A minibinder for this site on toluene 4-monooxygenase protein B, from Actinomycetes, faces a mixed surface. Exposed strands offer greasy side chains and backbone hydrogen bonds, while histidine and arginines lie close by. The binder has to cover the oily part while accommodating polar groups that are at home in water.

The target sequence, possibly one domain of the protein: MALLPLSAVFEHDFVSLLVAVDDADTVEVVGQKIAHHVVGRRLPASDAPVGIRHNGQVLAREARIGEAGVGPLDHVEAFFDE

The 88-residue starting binder: SNKIKALKEKYEDLQPLLVEDDDGNEYYYVLVRDKDGKFYAYKISEDEAEELEEELGRPPLLVYPEDLKEEDGYLDDEGLEKVVFRFN

This is the structural model for those sequences.
């Protein structure tokens, strides 16, 4: 387990967050950690899975975030994958 | 400021953070990375956060207190208040 702090924004939100994850977390878990702070507050809830975009690329949901090439303080965008 | 100058000479990745507690009080920190890749935070003022944003193009990132476990601070070798971040 290694600490991986991320600069995160949820799509359509206006607040950029620091969200610390485990580099072994899957993309899906990272998305849920980011959504935790936004959904039901500034954004409406959705049943859609949460995706992660990094450097213009949508990451595979089952990939581990650190193995997907996301480094410390990298910017990611979370979104409802509908 | 002298604090920001000292931190820039010692650390990488100076990322300002804004923490807002349950009472609405705002606290600013700068997240820094040492040569071994470890992260620490130093307490800074709002003006120092503005200085970093202007110099580095890095606006503060919002941090929810539930995601951080701030330990008791201690002074580093240069007399700056240093905290260790713990995450859930």

Every structure and outcome here comes from computed models of the complex, not from measurement.

## Trial 1: Y64Q, E66D, D67H

In a binder loop, Y64 rests against the target's H37 and R41, E66 hydrogen-bonds to H36 and touches H37, and D67 hydrogen-bonds to H37. Would Y64Q, E66D and D67H together help or hurt?

Prediction: Hurt. Q64 and H67 merely touch H37, D66 finds no steady partner, and binder R33 leaves target P72. The lost hydrogen bonds probably matter, though no single change can be blamed.

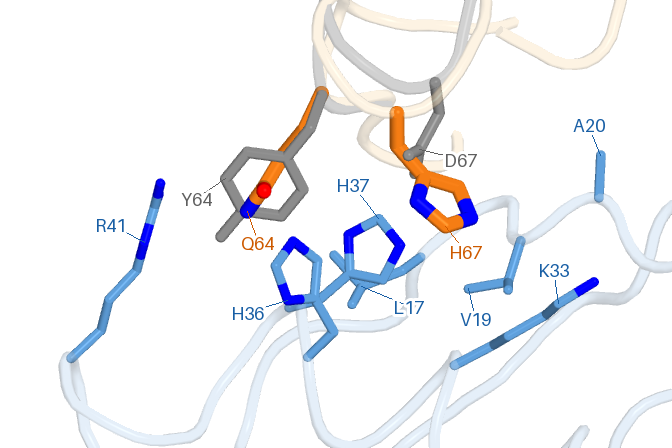
Y64Q and D67H near the target's H36, H37 and R41, with old side chains gray, new ones orange and target residues blue. Dashes in these pictures mark polar contacts in a single prediction; the discussion ignores those that don't recur across predictions.

## Trial 2: L62I

Binder L62 sits on a strand, touching target V15 and L17 while its backbone hydrogen-bonds to S16 and L18. Does L62I improve the fit?

Prediction: No, modelled binding is about the same. Isoleucine keeps all these contacts, so moving the branch seems tolerable. The starting binder remains the working design.

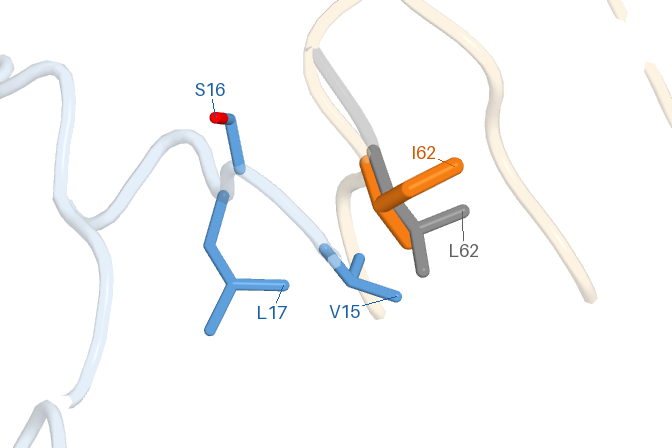
L62I beside the target's V15, S16 and L17.

## Trial 3: E66M

Binder E66 hydrogen-bonds to target H36 and leans on H37. What is the net effect of E66M?

Prediction: A net loss in binding. Methionine only grazes H36. It has similar reach but no carboxylate, which likely anchors the loop.

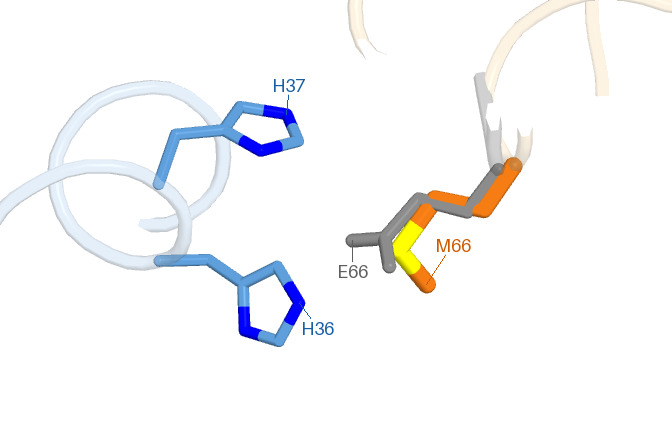
E66M beside the target's H36 and H37.

## Trial 4: E66K

E66K reverses the charge facing those same target histidines. Does binding drop?

Prediction: Yes, it drops. Lysine places its positive charge near target R41, a likely repulsion, and binder R33 loses touch with P72.

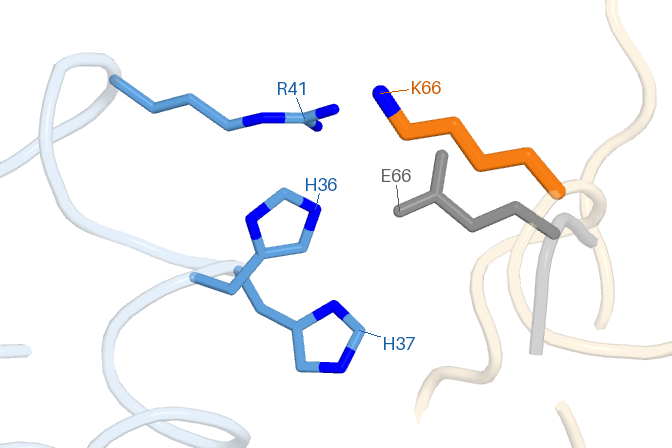
E66K with the target's H36, H37 and R41.

## Trial 5: Q15W, D67T, L68R

Binder Q15, on a strand, touches target L73, D67 hydrogen-bonds to H37, and the loop residue L68 has no steady partner. Should we expect weaker binding with Q15W, D67T and L68R?

Prediction: No, better binding is expected, and this becomes the working design. W15 lies against L73, T67 just brushes L18 and H37, and R68 makes no steady contact. Elsewhere, binder E66 gains a hydrogen bond to H37 and a salt bridge with R41, and binder F85 meets L18. These indirect gains may matter, but the trial cannot divide the credit.

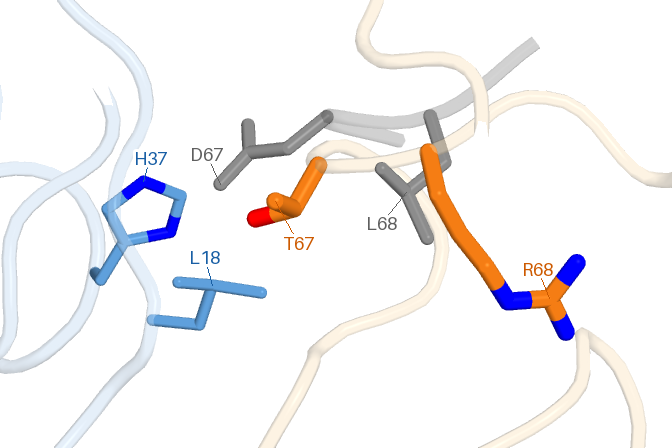
D67T and L68R, shown with the target's L18 and H37.

## Trial 6: W15Y, L17I, F87Y

Binder W15 touches target L73, binder L17 touches target L18, and the loop residue F87 now covers L3, P5, L18 and A20. How do W15Y, L17I and F87Y affect the favorability of binding?

Prediction: It falls sharply. The model cannot place the binder reliably, so there are no contacts to read. A hydroxyl at 87 might sit poorly on that oily patch, but the other changes are suspects too.

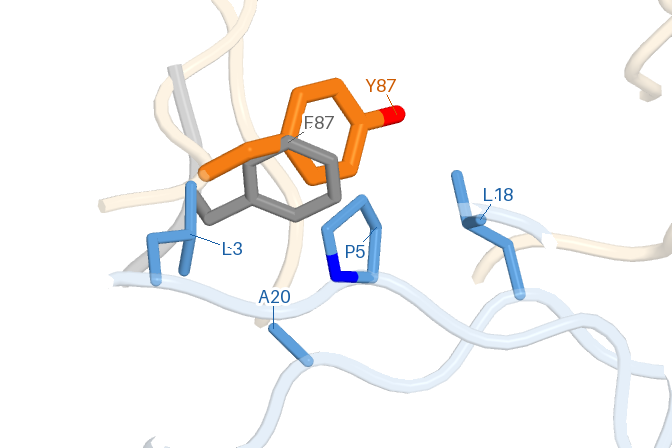
F87Y, laid onto the earlier design's pose, near the target's L3, P5, L18 and A20.

## Trial 7: F39V, L61Y, F87T

On the binder's strands, F39 touches target P5, and L61 nestles among S7, S16, L17 and L18. F87 covers its oily patch. Would F39V, L61Y and F87T help or hurt?

Prediction: Hurt, badly. Again no trustworthy complex emerges. Removing both phenyl rings while enlarging 61 plausibly spoils the packing.

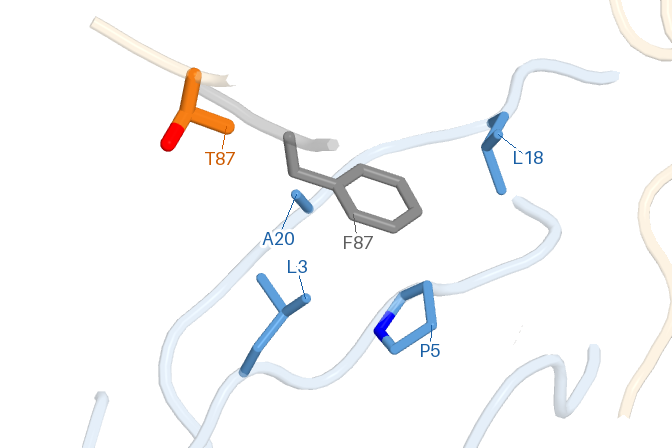
F87T, overlaid on the earlier design's pose, with the target's L3, P5, L18 and A20.

## Trial 8: L31F

Binder L31, also on a strand, touches target L73. Does L31F make the surfaces more complementary?

Prediction: No, modelled binding is far worse. F31 still reaches L73, but binder F85 loses L18 and F87 loses P5. The larger ring may nudge neighboring packing out of place.

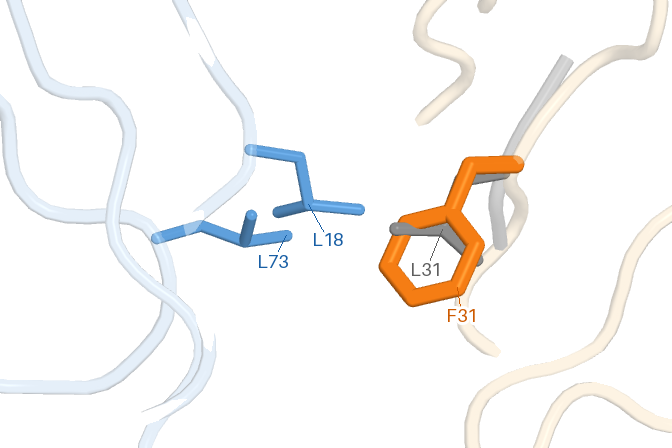
L31F near the target's L18 and L73.

## Trial 9: E66Q

Binder E66 now hydrogen-bonds to target H37 and pairs with R41. What is the net effect of E66Q?

Prediction: A large loss in binding. Glutamine still touches H37 but forms neither the hydrogen bond nor the salt bridge. Since its shape is nearly the same, the negative charge looks essential.

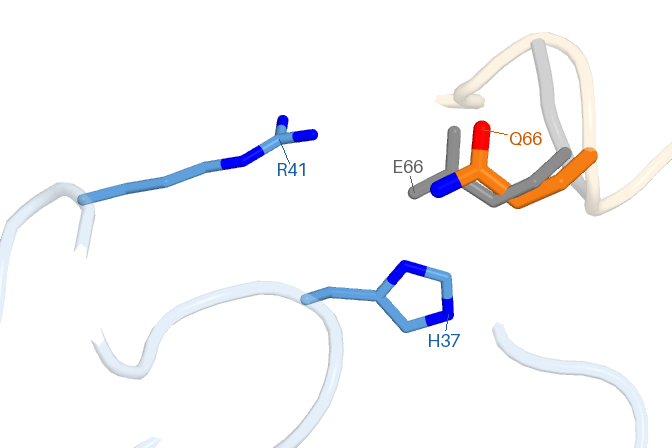
E66Q beside the target's H37 and R41.

## Trial 10: L62M

Binder L62 still touches target V15 and L17 and pairs its backbone with S16 and L18. Does binding drop with L62M?

Prediction: No, it climbs, and M62 joins the working design. The contacts are unchanged and do not explain the gain. Perhaps flexible, unbranched methionine settles in more comfortably than leucine or isoleucine.

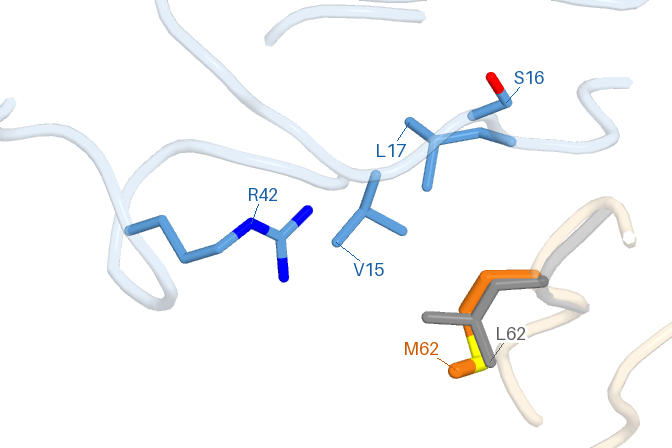
L62M with the target's V15, S16, L17 and R42.

## Trial 11: L31V, D47E, L61I

Binder L31 touches target L73, the helical D47 has no steady partner, and L61 sits among S7, S16, L17 and L18. Should we expect weaker binding with L31V, D47E and L61I?

Prediction: Yes, much weaker binding is expected. The binder's placement becomes uncertain. Both lost leucines touched the target, making them likelier causes than D47E.

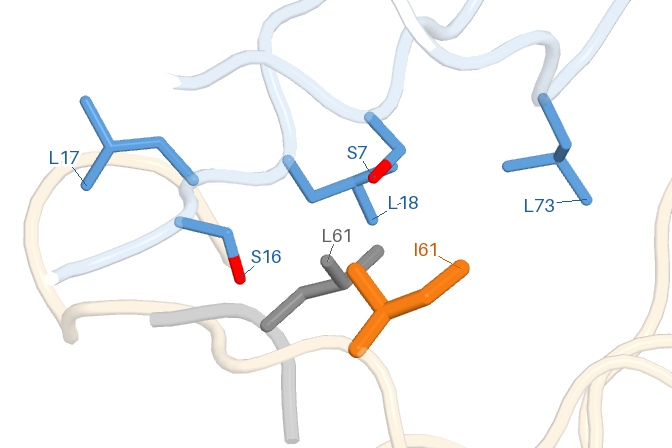
L61I among the target's S7, S16, L17, L18 and L73.

## Trial 12: L61I

Now only binder L61 changes, at its seat against target S7, S16, L17 and L18. How does L61I affect the favorability of binding?

Prediction: It goes down steeply. Isoleucine keeps S7, L17 and L18 but misses S16. Branching nearer the backbone seems to fit poorly here, and could account for much of the previous result.

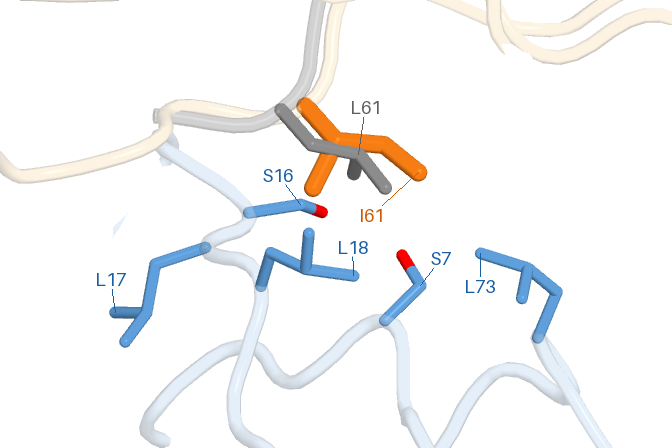
L61I with the target's S7, S16, L17, L18 and L73.

## Trial 13: F87I

Binder F87 spans target L3, P5, L18 and A20. Would F87I help or hurt?

Prediction: Hurt, by a lot. Isoleucine holds L18 and A20 but gives up L3 and P5. Being greasy is apparently insufficient without the ring's breadth.

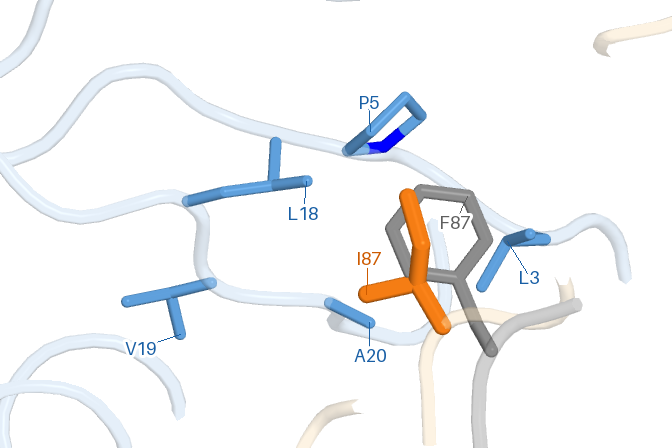
F87I near the target's L3, P5, L18 and A20.

## Trial 14: T67D

Binder T67 lightly brushes target L18 and H37. Does T67D, restoring the starting residue, improve the fit?

Prediction: No, modelled binding worsens. D67 touches V19 and hydrogen-bonds to H37 and the A20 backbone, and binder Y64 trades its hydrogen bond to R42 for one to R41. However, E66 loses its hydrogen bond to H37, and M62 leaves V15. Aspartate may compete with E66 for the histidine, which suggests that D67T contributed in trial 5.

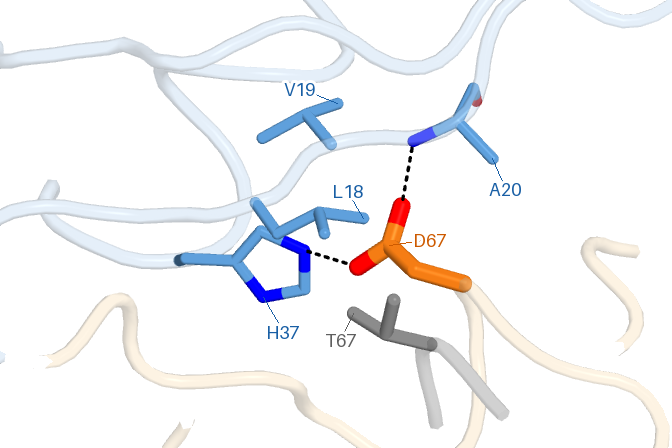
T67D beside the target's L18, V19, A20 and H37.

## Trial 15: L14N, L61P, M62I

The binder's loop residue L14 has no steady partner, L61 meets target S7, S16, L17 and L18, and M62 touches V15 and L17. What is the net effect of L14N, L61P and M62I?

Prediction: A heavy loss in binding. N14 stays unengaged, P61 misses S16, and I62 loses L17 while keeping its backbone bonds. Binder R58 gains H75, but F39 leaves L73, Y64 leaves H37, and E66 loses its hydrogen bond there. Proline may distort the strand, though it is not tested alone.

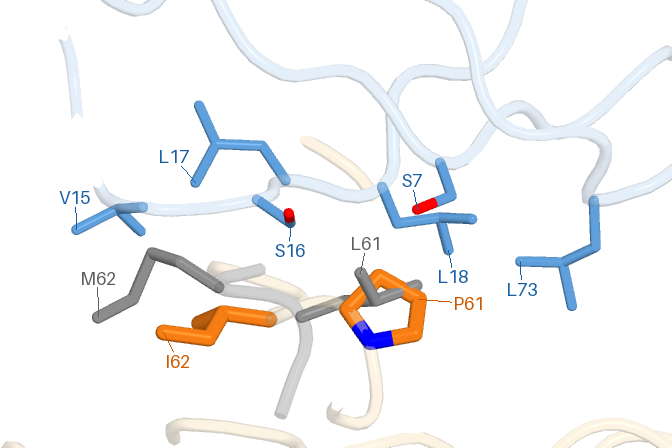
L61P and M62I along the target's S7, V15, S16, L17 and L18.

## Trial 16: L61F, V63F, Y64S

Binder L61 and V63 both touch target L18, while Y64 rests on L17, H37 and R41 and hydrogen-bonds to R42. Does binding drop with L61F, V63F and Y64S?

Prediction: Yes, it plunges. No dependable arrangement is found. The new rings may crowd the paired strands, and serine likely cannot match tyrosine's reach.

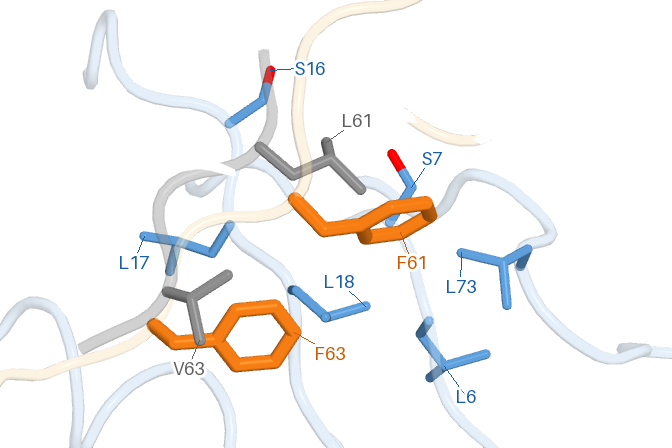
L61F and V63F, laid onto the earlier design's pose, near the target's S7, S16, L17 and L18.

## What this target wants

The best design is that of trial 10, carrying Q15W, L62M, D67T and L68R. It has a confidently modelled interface and is predicted to bind far better than the start.

Its sequence: SNKIKALKEKYEDLWPLLVEDDDGNEYYYVLVRDKDGKFYAYKISEDEAEELEEELGRPPLMVYPETRKEEDGYLDDEGLEKVVFRFN

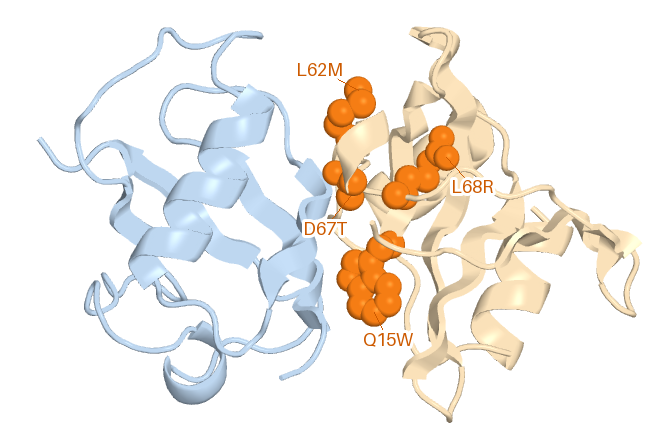
The final complex, with the target pale blue, the binder pale orange and side chains that differ from the start as orange spheres.

The predictions favor a binder strand paired with target S16 and L18, with leucine at binder position 61 and methionine at 62. Around it, binder V63 and F85 cover L18, F87 spreads its ring over L3, P5, L18 and A20, and W15, L31 and F39 gather at L73. At the polar edge, they favor glutamate at 66 facing H37 and R41, with Y64 alongside and threonine rather than aspartate at 67.

They disfavor removing or reversing the charge at 66, enlarging L31 to phenylalanine, and substituting isoleucine at 61 or 87. Even a swap between isomers can be costly in these models, and a residue that gains contacts can still displace those of its neighbors.